A helical minibinder against a GatB/YqeY domain

An arginine stands in the middle of this site, offering a positive tip for pairing and a long stem for nonpolar contact. It belongs to a GatB/YqeY domain-containing protein from Candidatus Nomurabacteria, and the binder set against it is a 75-residue helical miniprotein. The structures here are computed, and every effect on binding is a judgment from how a structure prediction model rates the interface, with nothing measured.

Target sequence: MLHEQVKNGVKEAMLAKDAGLLKARRNILAAFTNELVAQKRKPIESLSDEEALKVIERMVKKAKKAIEMFKQGGRADLVAEEEAEIKIFESYLSR

Starting binder: SEFEEELINAYMKFLDIYLRFKQKVEKLEEEMREEEDDEEEEEEEEERIKNSKYLLVFLENLINEFEDFIFDIIN

Predicted structure:
């Protein structure tokens, strides 16, 4: 189950001392919680794989828009951070 | 180790509580923007939301400190 994979991924990132991976996966969990409540479901429930993929796809779209804004503002540092985060999000979208 | 697993599991529970609280505050902010019938009631809700946001910042800092603590302990 993808929702559980992301939860386990947070634990793995902590064991690996990978702060960037931890923060990206934590952001995915936040988006999952928001989605459950938006659908008027209890936050303790798990999203289906189809639902989780849609949430992550929306996160990628939002991150790409943020990159364009950062480029227009001359913030190459923030572009690099967002690109690294997108790579982590997209790792869950692979076949 | 078993201690490291227990510590990480405790972190996961704390993270879950924080994420639920954050979502609740964001929902309250959204609802406040949609309801503007009573100026006095609106001021009271703004104060509650402001206090909740301060708590969110505090909890986020605690999460970051908890993560740093775990990073220092795990080899």
């Amino acid at each position: 189950m993808l929702h559980e994979q992301v939860k386990n991924g947070v634990k793995e990132a902590m064991l690996a001392k990978d702060a960037g991976l931890l923060k990206a996966r934590r952001n995915i969990l936040a988006a999952f919680t928001n989605e459950l409540v938006a659908q008027k479901r209890k936050p303790i429930e798990s999203l289906s794989d189809e639902e989780a993929l849609k949430v992550i796809e929306r996160m990628v779209k939002k991150a790409k828009k943020a990159i364009e804004m950062f480029k227009q503002g001359g913030r190459a540092d923030l572009v690099a951070e967002e690109e690294a985060e997108i790579k982590i999000f997209e790792s869950y979208l692979s076949r | 180790s078993e201690f490291e697993e227990e510590l990480i599991n405790a972190y996961m529970k704390f993270l879950d509580i924080y994420l639920r609280f954050k979502q609740k505050v964001e929902k309250l902010e959204e609802e406040m923007r949609e309801e503007e019938d009573d100026e006095e009631e609106e001021e009271e809700e703004e104060e509650r939301i402001k206090n909740s946001k301060y708590l969110l910042v505090f909890l986020e800092n605690l999460i970051n400190e908890f993560e740093d603590f775990i990073f220092d302990i795990i080899n």

In the starting model, the binder's first helix runs from target M14 past the arginine, R26, to V37 and P43. Its second helix brings E67 to R26 and sets I70 and F71 against M14. Each step makes several substitutions in the best design so far.

1. Changing Y to F at position 11, E to W at 26 and N to P at 75 is predicted to impair binding. The model cannot place this binder with confidence, so there are no new contacts to read. Binder Y11 had rested against target M14, while the other two only grazed target N34 and K17. The lost hydroxyl, the bulky indole or the proline could each be responsible.

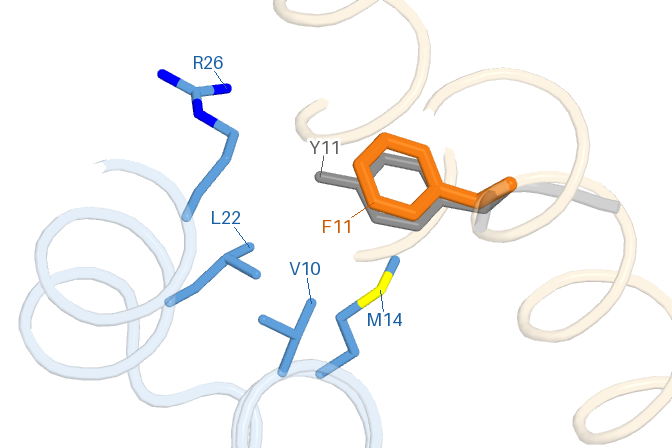
Y to F at binder position 11 near target V10, M14, L22 and R26, with the old side chain gray, the new one orange and target residues blue. Each close-up shows one of several predicted models, with close polar atoms joined by dashes; the text follows the consensus of the predictions, so the two can differ.

2. Predicted binding after Q to M at position 23, E to Q at 26 and F to K at 71 is far weaker. Again no reliable placement emerges. Binder F71 had lain among target M14, K17, A19 and L22, with a backbone hydrogen bond to K17. Putting a charge into that largely nonpolar patch is a plausible cause, though the change at 23 also disturbs contacts with target N34 and V37.

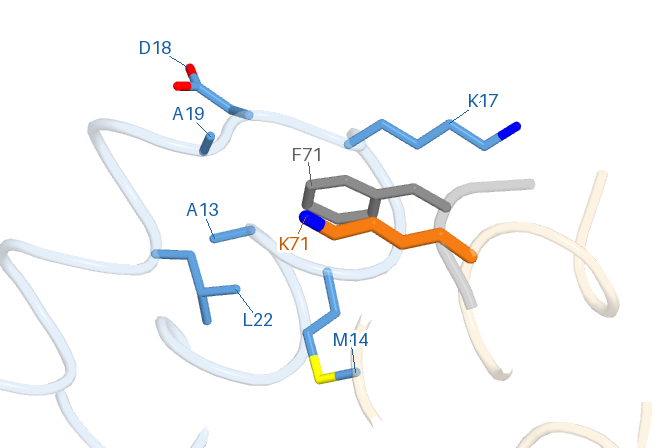
F to K at binder position 71, with target A13, M14, K17, D18, A19 and L22.

3. Together, E to K at position 40, L to K at 55 and I to L at 63 are predicted to stabilize the complex. Positions 40 and 55 have no lasting contact with the target before or after. Binder L63, however, settles against target R26, which the isoleucine only brushed, perhaps because leucine branches farther from the backbone. Binder E26 gains a hydrogen bond to target N34, and binder N9 loses one to K11. All three substitutions are carried forward.

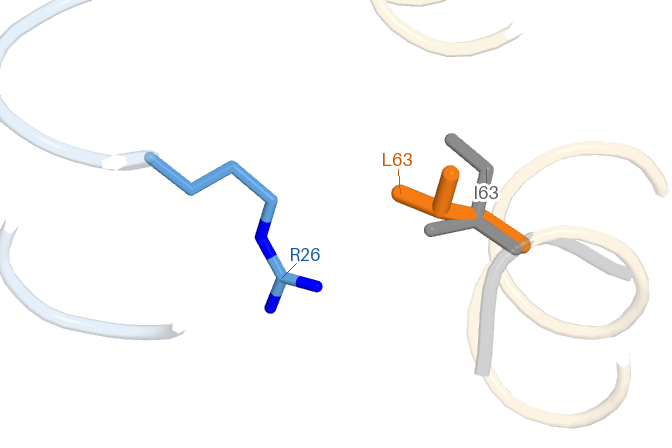
I to L at binder position 63, beside target R26.

4. Substituting I to L at position 8, N to Q at 9 and Y to D at 11 is expected to impair binding severely, and leaves the binder's placement uncertain. Binder I8 had touched target K11 and L15, and binder N9 had little contact. I suspect the aspartate most, since it replaces a ring lying on target M14 with a short, charged group, but it is not tested alone.

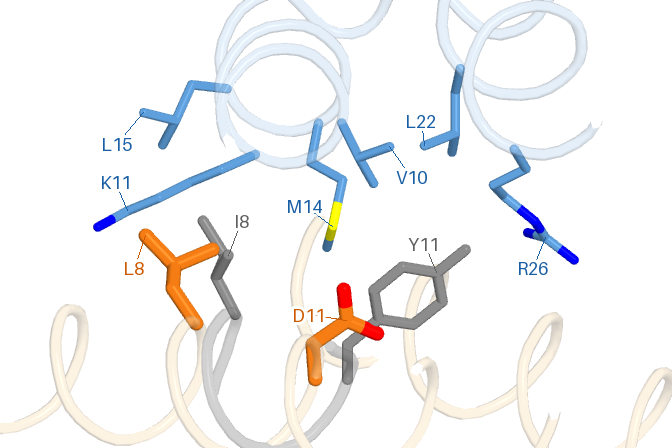
I to L at binder position 8 and Y to D at 11, with target V10, K11, M14, L15, L22 and R26.

5. Binding after R to F at position 20 and Q to A at 23 is predicted to be far stronger. Where the arginine reached only target P43, binder F20 also covers T33 and V37. Binder A23 keeps the glutamine's contacts with target T33, N34 and V37. A smaller side chain may let the helix sit closer, since binder K24 and K27 now reach V37 too. Binder D16 gains a salt bridge to target K7, although binder L63 slips off R26 and F71 off A19. Both substitutions are kept.

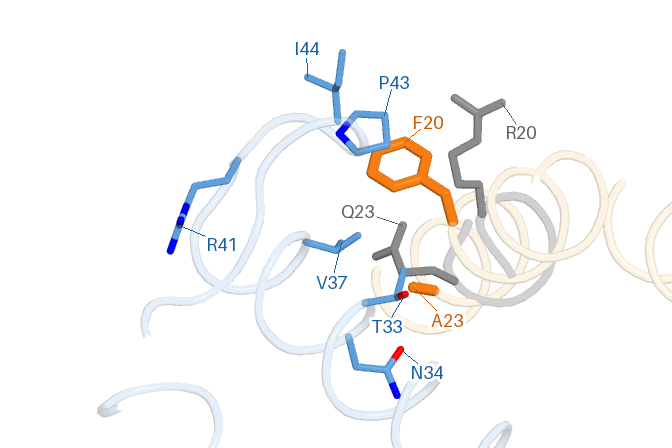
Q to A at binder position 23 and R to F at 20, with target T33, N34, V37, R41, P43 and I44.

6. In the model, A to L at position 23, K to E at 27 and I to V at 70 greatly destabilize the complex. No dependable arrangement is found. Leucine may be too large where alanine fitted against target T33, N34 and V37. The other two substitutions also alter contacting residues, since binder K27 lay on target V37 and I70 on M14.

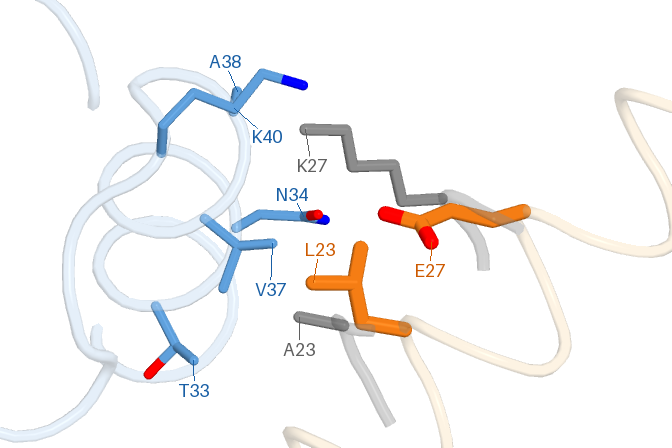
A to L at binder position 23 and K to E at 27, with target T33, N34, V37, A38 and K40.

7. Changing I to A at position 8, F to E at 20 and K to R at 27 makes little difference to predicted binding. Binder A8 loses target M14 but keeps K11 and L15, and binder E20 retains only P43. Binder R27 stays on target V37, near the like charge of K40. A new salt bridge from binder E5 to target K11 may offset these costs. The ring at 20 looks dispensable here, and the design from step 5 stays.

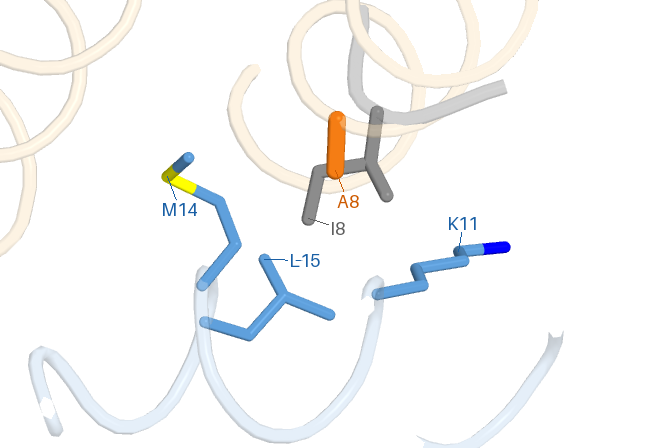
I to A at binder position 8, with target K11, M14 and L15.

8. Predicted binding after F to M at position 20 and K to Y at 27 is about the same. Binder M20 holds target P43 but gives up T33 and V37, while binder Y27 spans V37 and A38. Binder K24 leaves V37, and F71 regains target A19. Gains and losses may simply balance, and neither substitution is kept.

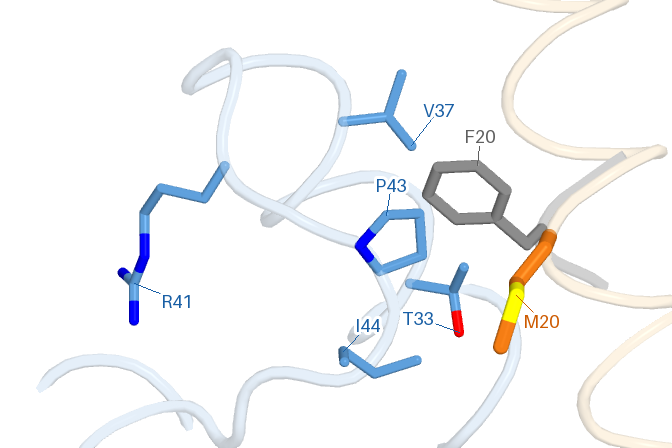
F to M at binder position 20, with target T33, V37, R41, P43 and I44.

9. The pair L to D at position 15 and E to H at 26 is predicted to destabilize the complex. Binder D15 forms a salt bridge with target R26, where the leucine had made nonpolar contact, but the bridge from binder E67 disappears. The design thus seems to swap one ion pair for another while losing the leucine's cover. Binder H26 also drops a faint contact with target N34.

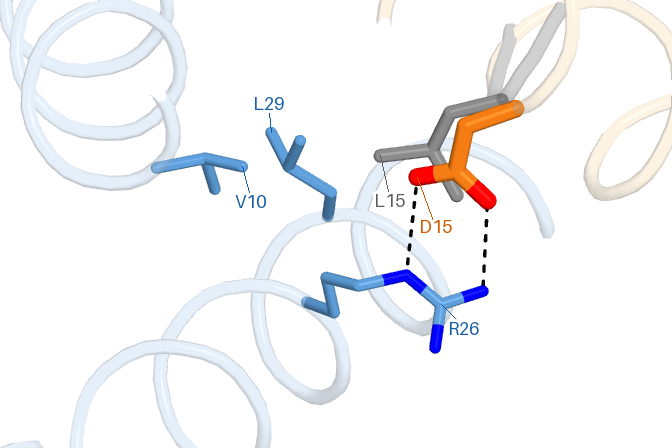
L to D at binder position 15, with target V10, R26 and L29.

10. Changing L to N at position 15, L to A at 19 and N to D at 64 is expected to weaken binding a great deal. Binder N15 hydrogen-bonds to target R26, and binder A19 keeps T33 but no longer reaches L29 or A30. Binder D64 only skims R26, as the asparagine did. The links from binder D16 to target K7 and binder K24 to V37 also go. Removing both leucines from the middle of the interface is the likeliest explanation.

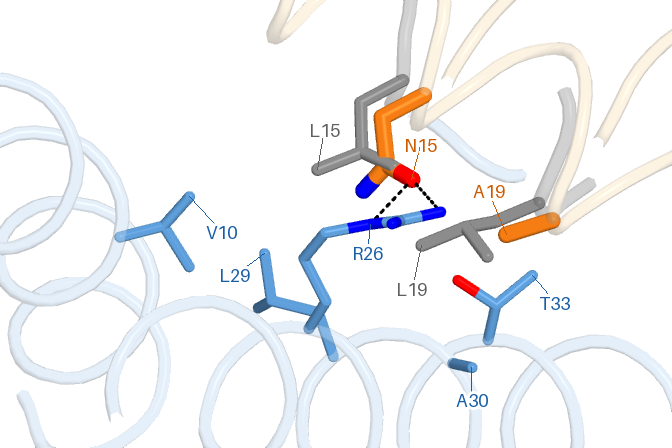
L to A at binder position 19 and L to N at 15, with target V10, R26, L29, A30 and T33.

11. Modelled binding after L to N at position 15, A to P at 23 and E to K at 67 is far weaker. Binder N15 again hydrogen-bonds to target R26, while binder K67 gives up the salt bridge and lies against target M14 and L22. Binder P23 keeps only V37. Proline lacks the amide hydrogen a helix needs, and a distortion could explain why binder F20 loses target T33, and K24 and K27 lose V37.

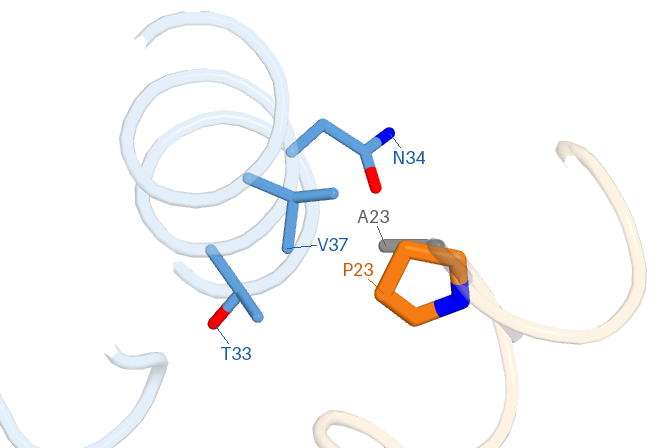
A to P at binder position 23, with target T33, N34 and V37.

12. K to N at position 24 with E to D at 26 leaves the predicted stability of the complex essentially unchanged. Binder N24 draws back from target V37, and D26 stays at the fringe of target N34. Binder D16 loses its bridge to target K7 and F20 its contact with T33, while F71 regains A19. None of these contacts seems decisive, and the design from step 5 remains the best so far.

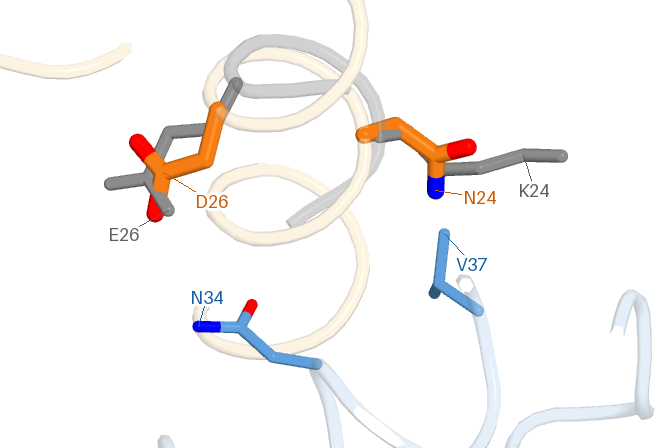
K to N at binder position 24 and E to D at 26, with target N34 and V37.

13. Substituting K to L at position 22, N to D at 64 and E to A at 67 is predicted to improve binding. Binder L22 meets target A30 and T33, where the lysine had no stable contact. Binder A67 surrenders the bridge to target R26, but D64 now pairs with both K23 and R26. It did not in step 10, so removing E67 may free the arginine for it. Binder Y11, L15 and A23 add contacts with target L22, V10 and P43, respectively, while binder L19 loses T33 and F20 loses T33 and V37. All three substitutions go forward.

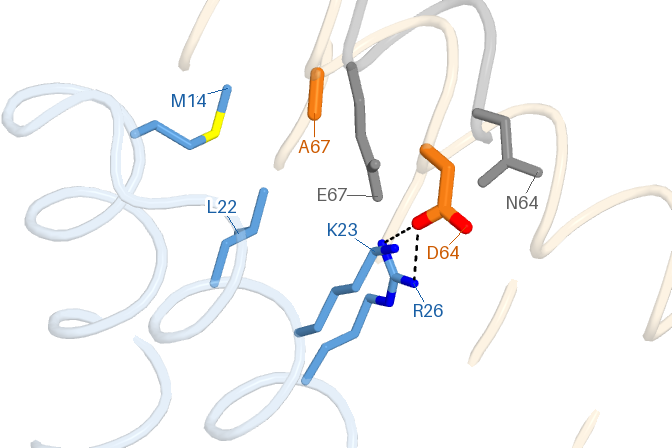
E to A at binder position 67 and N to D at 64, with target M14, L22, K23 and R26.

14. Binding after E to D at position 26 and D to I at 64 is predicted to be weaker. Binder D26 trades contact with target V37 for a hydrogen bond to N34. Binder I64 cannot pair with target K23 or R26, and R26 also loses its hydrogen bond from binder Y11 and its contact with L63. Since aspartate at 26 was tolerated in step 12, the lost charge at 64 is the more likely cause.

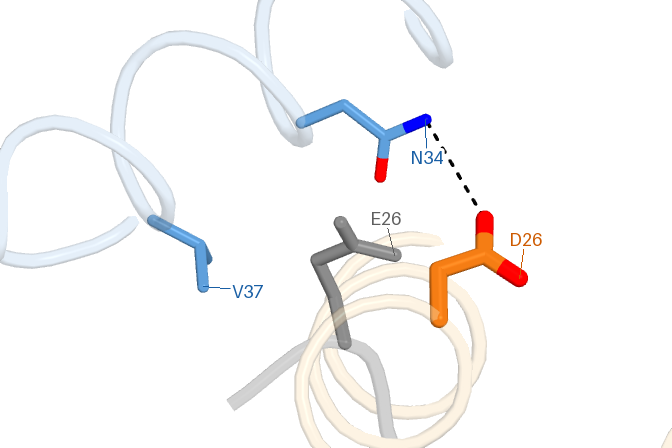
E to D at binder position 26, with target N34 and V37.

15. L to M at position 22, K to A at 27 and E to G at 34 destabilize the modelled complex. Binder M22 preserves the contacts with target A30 and T33, and position 27 remains marginal to V37. Binder G34 loses the glutamate's salt bridge to target K40, and glycine may also loosen the helix. Farther along, binder L15 comes away from target V10.

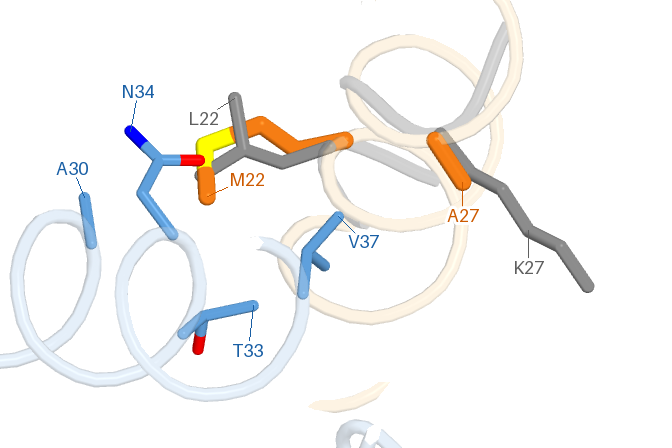
L to M at binder position 22 and K to A at 27, with target A30, T33, N34 and V37.

16. Changing L to V at position 22, E to I at 26 and N to G at 75 is predicted to impair binding. The shorter binder V22 reaches target T33 but misses A30. Binder I26 touches both N34 and V37, and position 75 still only grazes K17. Binder Y18 gains target R26, but F20 loses P43 and I70 loses M14. Valine and isoleucine favor helices less than the residues they replace, which may contribute.

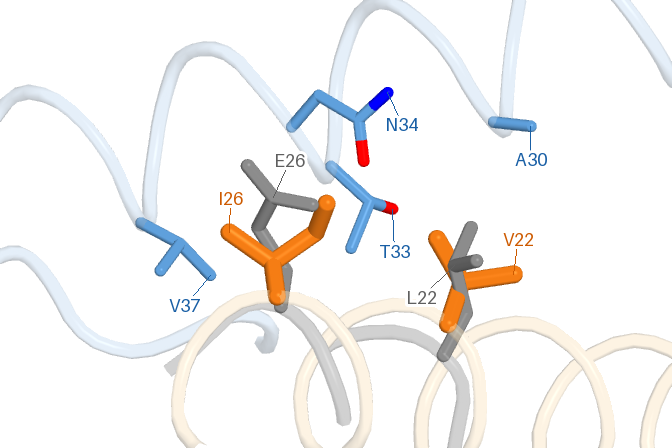
L to V at binder position 22 and E to I at 26, with target A30, T33, N34 and V37.

17. Expected binding after F to M at position 20, K to H at 27 and E to P at 36 is about the same. Binder M20 lets go of target P43, binder H27 stays at the edge of V37, and position 36, in a loop, remains clear of the target. These positions appear tolerant, and the substitutions are not kept.

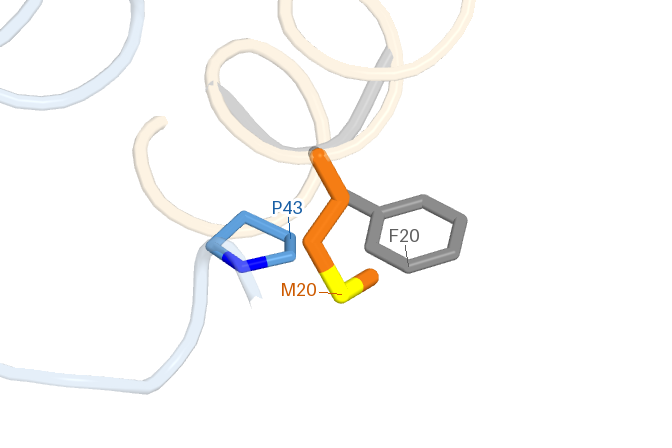
F to M at binder position 20, beside target P43.

The best design overall is that of step 13, which also carries the substitutions from steps 3 and 5. Its interface is modelled with confidence, and it is predicted to bind far better than the start.

Final binder: SEFEEELINAYMKFLDIYLFFLAKVEKLEEEMREEEDDEKEEEEEEERIKNSKYKLVFLENLLDEFADFIFDIIN

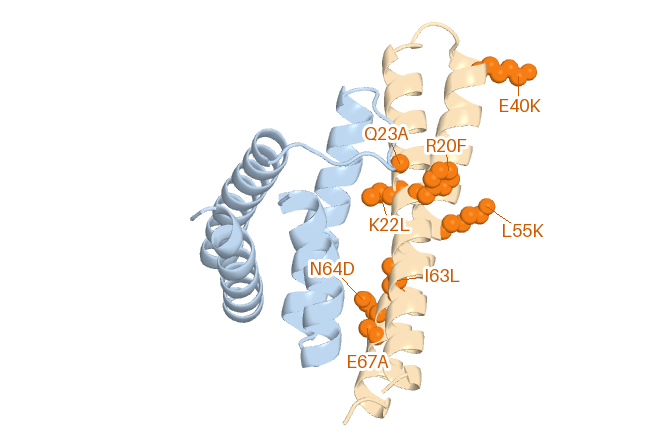
The whole final complex, with the target pale blue, the binder pale orange and side chains that differ from the start as orange spheres.

What the predictions favor is a nonpolar strip with charges at its edge, though no substitution was tested alone. Target R26 is best met by leucines at binder positions 15 and 63, a hydrogen bond from Y11, and acidic groups at 60 and 64, with D64 also reaching target K23. Around target M14, the favored design keeps Y11, I70 and F71, and binder M12 lies against target K7, V10 and K11. Leucines at binder 19 and 22 cover target L29, A30 and T33, with a small alanine at 23 and a glutamate at 34 to pair with target K40. Binder positions 20, 24 and 27 appear more forgiving.

The predictions argue against charged replacements for the rings at binder 11 and 71, and against leucine, methionine or proline at 23. They also disfavor shortening 19 or 22, glycine at 34, and removing the acid at 64. Every design with a polar residue at 15 is predicted to bind more weakly, even though each makes a new salt bridge or hydrogen bond to target R26.